Scientist: A helix in this target, a calcium-binding protein from Gammaproteobacteria, presents a glutamate ringed by tyrosines and an arginine from our nanobody binder. Both chains are numbered sequentially, without antibody numbering.

The target: MLTQFQIKKLTKIFNCYDFDNSGFLEKYDFTRRSERRYEIAGWDPNSAQAKELESLNMQHWEAFSHYADSNSDGKITLKEWLAVFDSQISGKPVAFDSFPLHLQHFFEAILKSLDADGSGDYSYFEYAQLLKNFGTYDDATVKSLFDKMDINGDGEFSLDEMKHAFAEFYMSDDLNAPGNLVFGPLE

The starting nanobody: QVQLQESGGGLVQAGGSLRLSCAASAAVSSAYYVGWYRQAPGKERAAAAAAFGGDPLYAADSVKGRFTISRDNAKNTVYLQMNSLKPEDTAVYYCAARWDRRTRKYYWGQGTQVTVSS

Modelled complex:
């Protein structure tokens, strides 16, 4: 059973998907996430990279809606959203491999889109680019969040560290987990 | 159908400035996404600068601090101000915009050539 803190974090993601504030998620809310990502990355929407990201996001939508959309009307409520995560991640280790495969593939595509030079390193700049998907934040806020996540103070995250931060956000009940800040402040 | 038409391209010496214009047949005040893309010879097209809802969303590393996107709602025109131009800025520049948040429709201009001589 999800805790109040897990519900708070998963509700933040629901609200980020629900960009038109309809109170439910539809296919378009998922496609808009990939469009936002490649617009922030500066990719041509007709490029192979943008089309691949869209394809992986559509596989994510199709897989999620299969479990969540009980009446097959193409709409997912917050309650259905939370129920899918409660059924799929409760009791599993806080780890990237605990995600369903469609989410793993989509998150890997997101992380690849942030790593333009293929280095596998994610610095303040890449974190700031990621946060643009979730809201408008001033530089002081972004830096404060980054510094709190960068426990070792080396100014960079590896791909594996970013994957773990995604897992901490979705799955951890630890109020002090650094990954709680990976998608911006918890308001 | 919305039409976009770029103008203001041309030949300019390195260090110079140029302002590109993109005239729209629909109200630019209603466009929630505007982008200026460029395609250099032998390269894939990519965004140089873009704005979402009037706020800057993106600027390529190679143009940061030199290119500014703006709009004039009364003239239904979007601008790209390009300063401190370099030979590597030579490209065909396209404006792109979106008006309907629920469709995936990008409207594109036909492009304008910018050539920066050394």
């Amino acid at each position: 059973m999800l805790t109040q803190f897990q519900i708070k974090k998963l509700t933040k993601i629901f609200n980020c998907y629900d960009f038109d504030n309809s109170g439910f998620l539809e296919k378009y809310d998922f496609t808009r996430r990939s469009e936002r990502r490649y617009e922030i990355a500066g990719w041509d929407p007709n490029s192979a990279q943008a089309k691949e990201l869209e394809s992986l996001n559509m596989q994510h939508w199709e897989a999620f809606s299969h479990y969540a959309d009980s009446n097959s009307d193409g709409k997912i409520t917050l309650k259905e959203w939370l129920a899918v995560f409660d059924s799929q991640i409760s009791g599993k280790p806080v780890a990237f491999d605990s995600f369903p495969l469609h989410l793993q593939h989509f998150f890997e595509a997101i992380l690849k889109s942030l790593d333009a030079d293929g280095s596998g390193d994610y610095s303040y700049f890449e974190y700031a680019q990621l946060l643009k998907n979730f809201g408008t934040y001033d530089d002081a806020t972004v830096k404060s969040l980054f510094d709190k996540m960068d426990i070792n103070g080396d100014g960079e995250f590896s791909l594996d560290e970013m994957k773990h931060a995604f897992a901490e956000f979705y799955m951890s009940d630890d109020l002090n987990a650094p990954g709680n800040l990976v998608f911006g402040p918890l308001e | 159908q919305v039409q976009l038409q770029e103008s203001g391209g041309g030949l300019v010496q390195a260090g110079g400035s140029l302002r590109l214009s993109c005239a729209a047949s629909a109200a630019v005040s209603s466009a929630y996404y505007v982008g200026w893309y460029r395609q250099a010879p032998g390269k894939e097209r990519a965004a140089a600068a873009a704005a979402f809802g009037g706020d800057p969303l993106y600027a390529a590393d190679s143009v940061k601090g030199r290119f500014t996107i703006s709009r004039d709602n009364a003239k239904n025109t979007v601008y790209l101000q390009m300063n401190s131009l370099k030979p590597e800025d030579t490209a065909v520049y396209y404006c792109a915009a979106r008006w309907d948040r629920r469709t995936r429709k990008y409207y594109w201009g036909q492009g304008t050539q910018v050539t920066v001589s050394s």

Colleague: That glutamate is the target's E39, with acidic E35 and basic R32 and R36 nearby. All the structures and binding effects here come from computation rather than measurement. Each mutant is compared with the incumbent, the best design so far.

Scientist: What does F52K do? The binder's F52, in CDR2, rests against the target's R36.

Colleague: The mutant is inferior by the score. The lysine sits near the target's R32 and R36, so repulsion probably replaces a useful contact. The binder's R104 also loses its salt bridge to the target's E35.

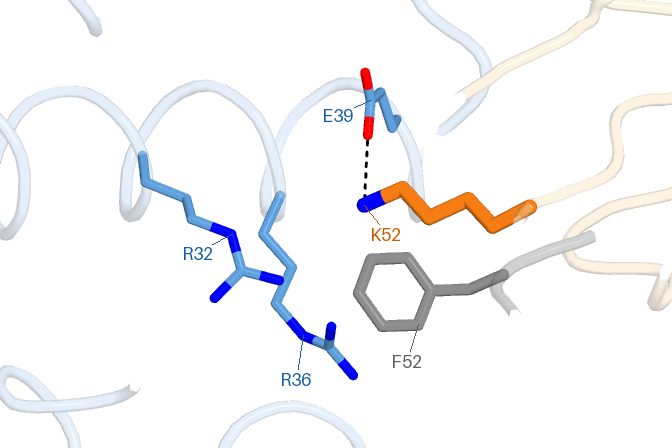
F52K near the target's R32, R36 and E39, with the old side chain gray, the new one orange and target residues blue. Each close-up shows one of several predicted models, with close polar atoms joined by dashes; the text follows the consensus of the predictions, so the two can differ.

Scientist: And R102K, in CDR3? That arginine forms salt bridges with the target's D20 and E26 and leans on Y28.

Colleague: It ties with the incumbent, which stays. The lysine only grazes D20 and Y28, suggesting that those salt bridges contribute little, or that keeping the charge is enough.

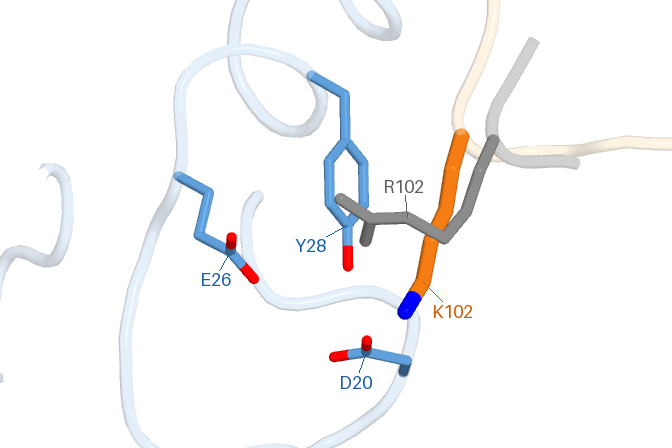
R102K with the target's D20, E26 and Y28.

Scientist: The binder's Y106, also in CDR3, hydrogen-bonds to the target's E39 and lies against E39 and P45. What about Y106W?

Colleague: That is far inferior by the score, and the nanobody can no longer be placed reliably. Tryptophan is aromatic, but it is bulkier and lacks the hydroxyl, so it probably cannot reproduce the tyrosine's fit.

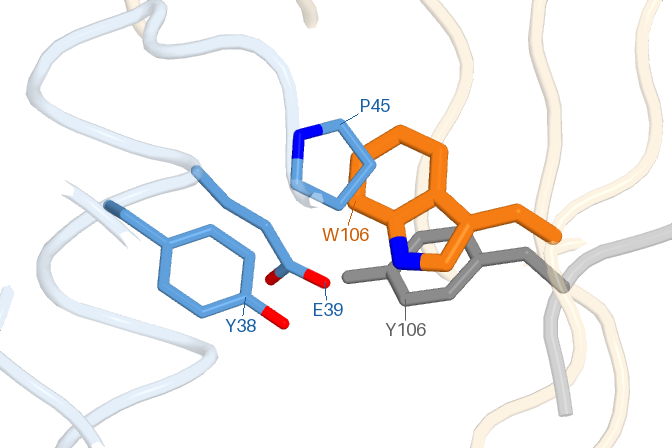
Y106W with the target's Y38, E39 and P45.

Scientist: Then L57K? This CDR2 leucine touches the target's E39 and I40, and its backbone hydrogen-bonds to K132.

Colleague: By the score it is much inferior, with no dependable binding mode. A positive charge may be unwelcome beside the target's nonpolar I40 and basic K132.

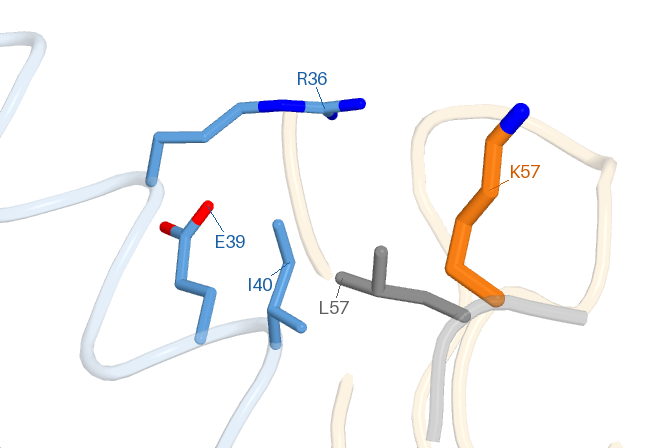
L57K with the target's R36, E39 and I40.

Scientist: How does Y106R fare, putting a positive charge where the tyrosine meets the target's E39 and P45?

Colleague: It is inferior by a wide margin, and the modelled complex is uncertain. Arginine could in principle pair with E39, but it seems a poor substitute for a ring lying against proline.

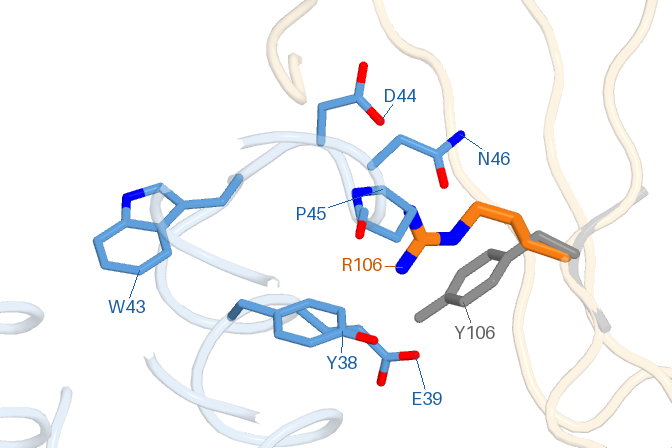
Y106R laid onto the earlier design's pose, with the target's Y38, E39, D44 and P45.

Scientist: What about Y32R in CDR1? The binder's tyrosine only brushes the target's Y28 and R32.

Colleague: The score puts it far below the incumbent, and no trustworthy arrangement emerges. So light a contact hardly explains that, though bringing an arginine toward the target's R32 may cause repulsion.

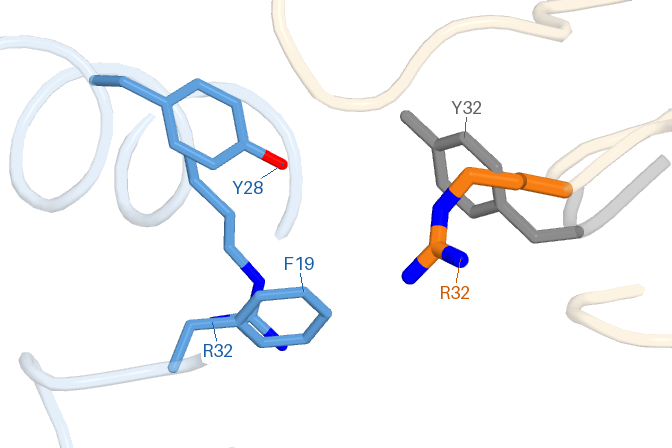
The binder's Y32R with the target's F19, Y28 and R32.

Scientist: Next door, the binder's Y33 presses against the target's E39. What happens with Y33V?

Colleague: This mutant is greatly inferior by the score, and its position on the target is unresolved. Valine is probably too short to cover the glutamate as the ring does.

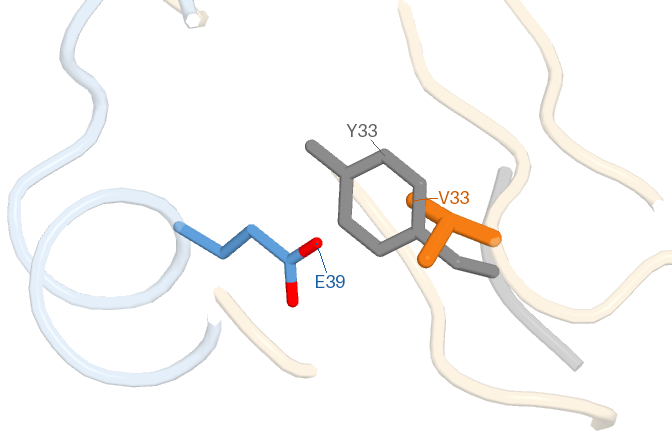
Y33V with the target's E39.

Scientist: And Y106K, with a flexible amine replacing the ring against the target's E39 and P45?

Colleague: It is far inferior, again without a credible docking. With tryptophan, arginine and lysine all faring badly, I infer that this spot needs tyrosine's particular pairing of ring and hydroxyl.

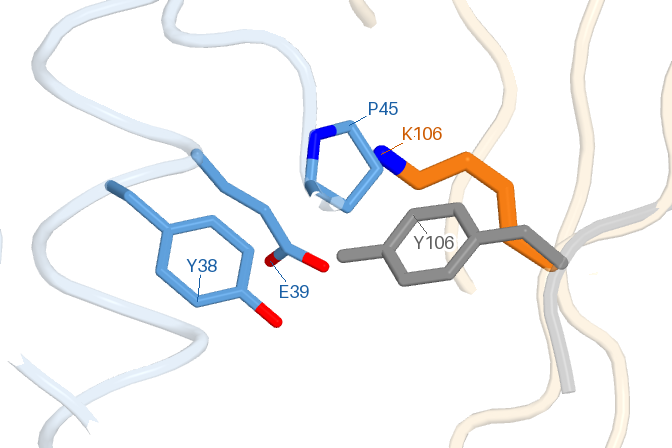
Y106K laid onto the earlier design's pose, with the target's Y38, E39 and P45.

Scientist: What of F52H+R98H? The binder's F52 contacts the target's R36, while R98, in CDR3, forms salt bridges with E35 and E39 despite lying close to R32.

Colleague: The pair is inferior by the score. The binder's H52 makes no lasting contact, H98 offers just a hydrogen bond to the target's E39, and R104 loses its bridge to E35. Mostly neutral histidine plausibly replaces arginine poorly, but either edit could be responsible.

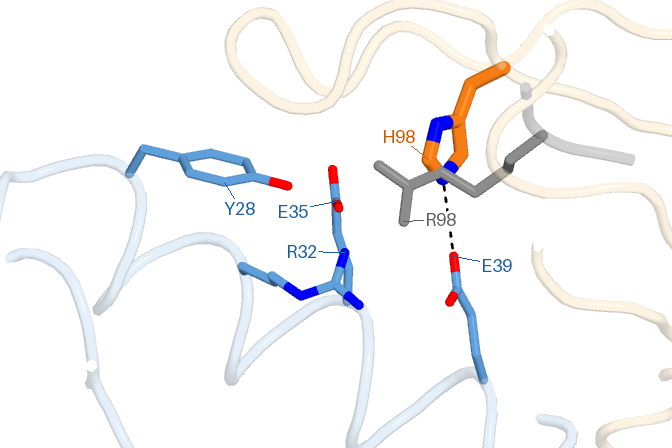
R98H with the target's Y28, R32, E35 and E39.

Scientist: How about L57V, shortening the leucine that meets the target's E39, I40 and K132?

Colleague: It is superior by the score and becomes the incumbent. The valine only skims the target's Q129 and K132, but the binder's F52 now reaches E39 and I40, so the smaller side chain may let that ring settle in. The binder's R104 gains a hydrogen bond to the target's P45 backbone while losing its bridge to E35, and R102 loses its bridge to E26.

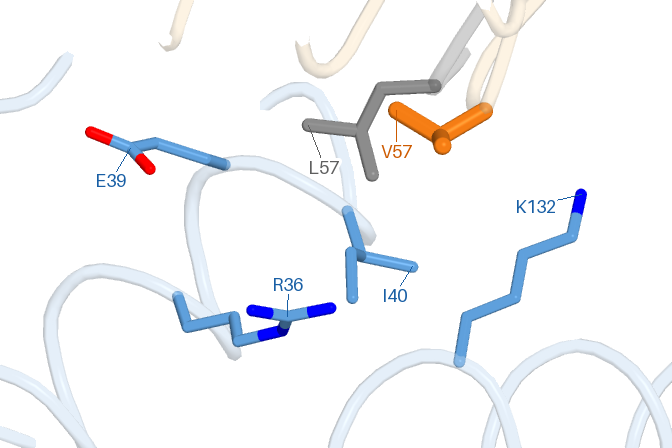
L57V with the target's R36, E39, I40 and K132.

Scientist: On that background, what does Y33F+F52R do? The binder's Y33 touches the target's E39, and F52 spans R36, E39 and I40.

Colleague: By the score, the mutant is markedly inferior. The binder's F33 still touches E39, and R52 forms a salt bridge with it but lies against the like-charged R36. The binder's R102 also loses its bridge to the target's D20. Repulsion would fit the F52K result, though the missing Y33 hydroxyl could matter too.

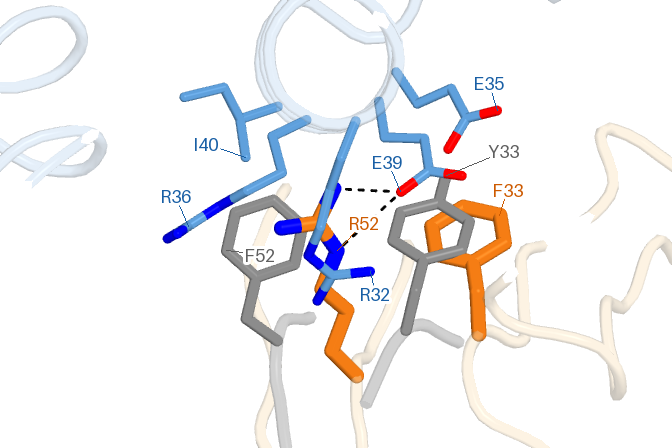
Y33F+F52R with the target's R32, E35, R36, E39 and I40.

Scientist: And Y32W? In this incumbent the binder's Y32 rests on the target's R32.

Colleague: The score is essentially unchanged, so the tyrosine stays. Tryptophan keeps the contact, and the binder's R102 regains its bridge to the target's E26. Either aromatic ring seems to suit the neighboring arginine.

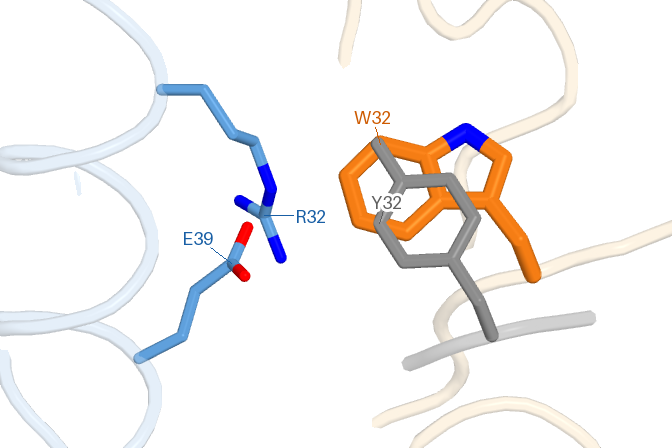
The binder's Y32W with the target's R32 and E39.

Scientist: What about Y106W with V57 in place? The tyrosine still hydrogen-bonds to the target's E39 and touches P45.

Colleague: It remains far inferior by the score, with no reliable placement. The preference for tyrosine holds in both backgrounds, which points to a local requirement.

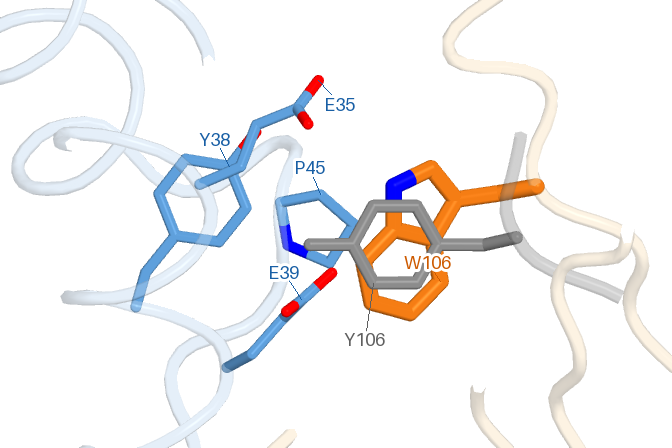
Y106W with the target's E35, Y38, E39 and P45.

Scientist: Then R98Q alone, neutralizing the arginine that pairs with the target's E35 and E39 near R32?

Colleague: That is heavily inferior by the score. Glutamine hardly reaches either glutamate, and CDR3 contacts reshuffle: the binder's R101 bridges to the target's E39, while R104 leaves Y38, P45 and E54 for E35. The salt bridges from R98 apparently outweigh any repulsion from R32.

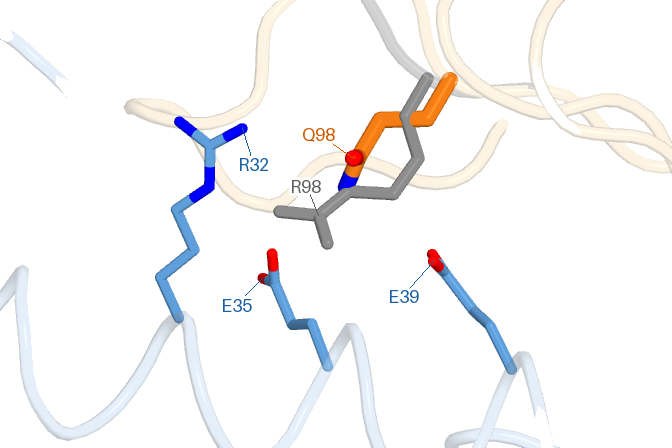
R98Q with the target's R32, E35 and E39.

Scientist: The binder's Y58, in CDR2, lies over the target's A41 and G42. How does Y58L compare?

Colleague: The score rates it superior, so it joins L57V in the incumbent. Leucine makes only glancing contact with the target's E39 through G42 and with Q129, and the binder's Y37 loses touch with the target's D44. These contacts don't explain the gain.

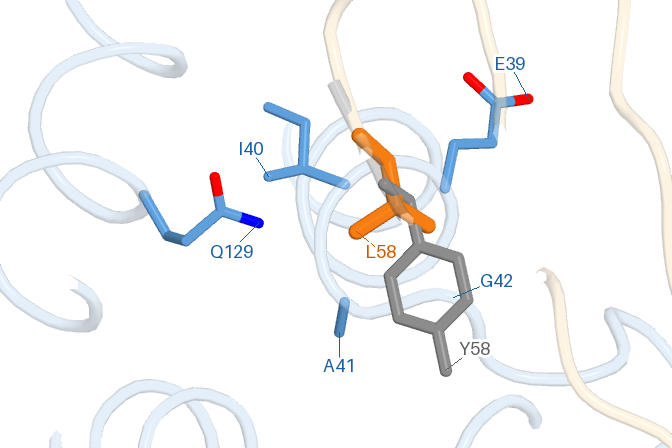
Y58L with the target's E39, I40, A41, G42 and Q129.

Scientist: What does Y32R do now, with the binder's tyrosine lying against the target's R32?

Colleague: It is inferior by the score, though less severely than before. The new arginine finds no stable partner. Since tryptophan is tolerated, the likely trouble is exchanging a ring for a charge that the target's R32 repels.

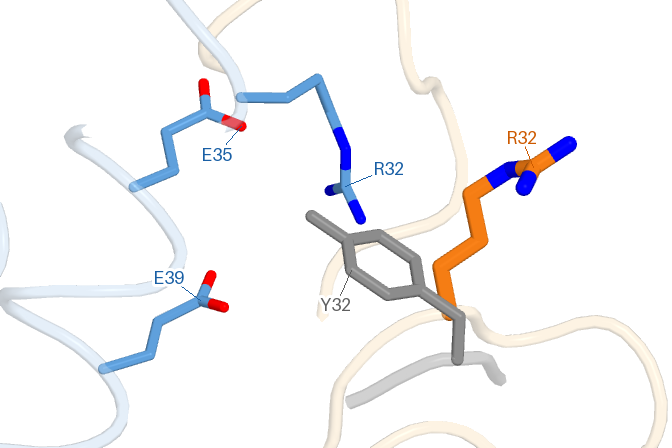
The binder's Y32R with the target's R32, E35 and E39.

Scientist: And V57A+R104H? The binder's V57 now touches the target's I40 and K132, with a backbone hydrogen bond to the latter. R104, in CDR3, hydrogen-bonds to the target's Y38 and P45 backbone and forms a salt bridge with E54.

Colleague: Together they are inferior by the score. The binder's A57 has no consistent contact, and H104 hydrogen-bonds to the target's E35 instead of the arginine's partners. The binder's L58 picks up I40, but F52 loses R36. Alanine may be too small, although the edits cannot be separated.

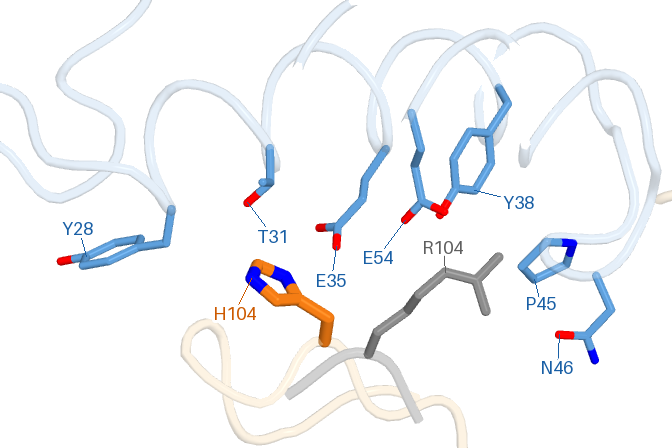
R104H with the target's E35, Y38, P45 and E54.

Scientist: What about R101L+R104S? The binder's R101, in CDR3, leans on the target's Y28, and R104 has those same links to Y38, P45 and E54.

Colleague: This mutant is superior by the score and takes over as incumbent. The binder's L101 nestles against the target's F19 and R32, and S104 hydrogen-bonds to E35, while the binder's Y32 loses its contact with R32. Leucine plausibly suits the phenylalanine and avoids repelling the arginine, but neither edit can claim the gain alone.

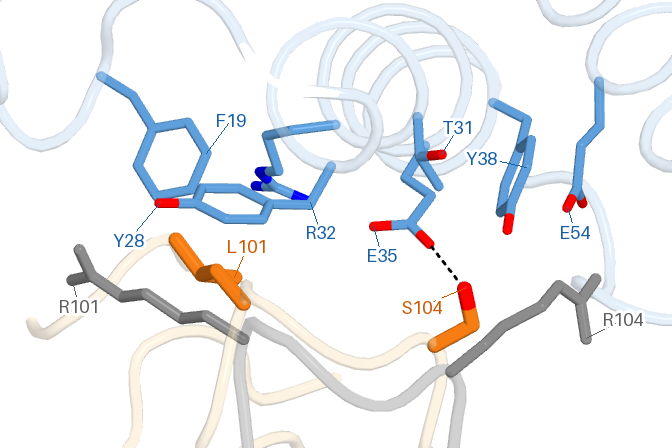
R101L+R104S with the target's F19, Y28, R32, E35 and E54.

Scientist: So which design is best overall?

Colleague: The one carrying L57V+Y58L+R101L+R104S. It is far superior to the start by the score, and its interface is predicted with confidence.

Its sequence: QVQLQESGGGLVQAGGSLRLSCAASAAVSSAYYVGWYRQAPGKERAAAAAAFGGDPVLAADSVKGRFTISRDNAKNTVYLQMNSLKPEDTAVYYCAARWDLRTSKYYWGQGTQVTVSS

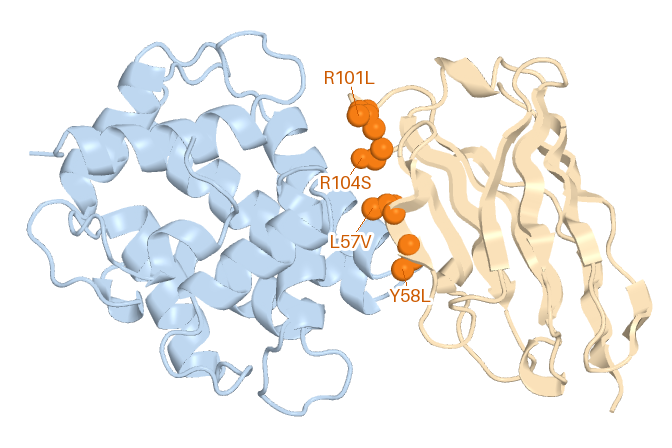
The final complex, with the target pale blue, the binder pale orange and the side chains that differ from the start as orange spheres.

Scientist: What does this target want from a binder?

Colleague: The predictions favor surrounding the target's E39 with tyrosines at binder positions 33 and 106, phenylalanine at 52, and an arginine at 98 that also reaches E35. The framework supports this core through positions no mutant tests: the binder's Y37 and W108 meet the target's P45, its R45 pairs with D44, and its A47 hydrogen-bonds backbone to backbone with G42.

Around the core, they favor valine at binder position 57, leucine at 58, and leucine at 101 together with serine at 104. Position 32 accepts tyrosine or tryptophan, and 102 arginine or lysine.

The edits to avoid, by these predictions, are those that replace Y106, shrink Y33, neutralize R98, or add positive charge at binder positions 32, 52 or 57, near the target's own basic residues.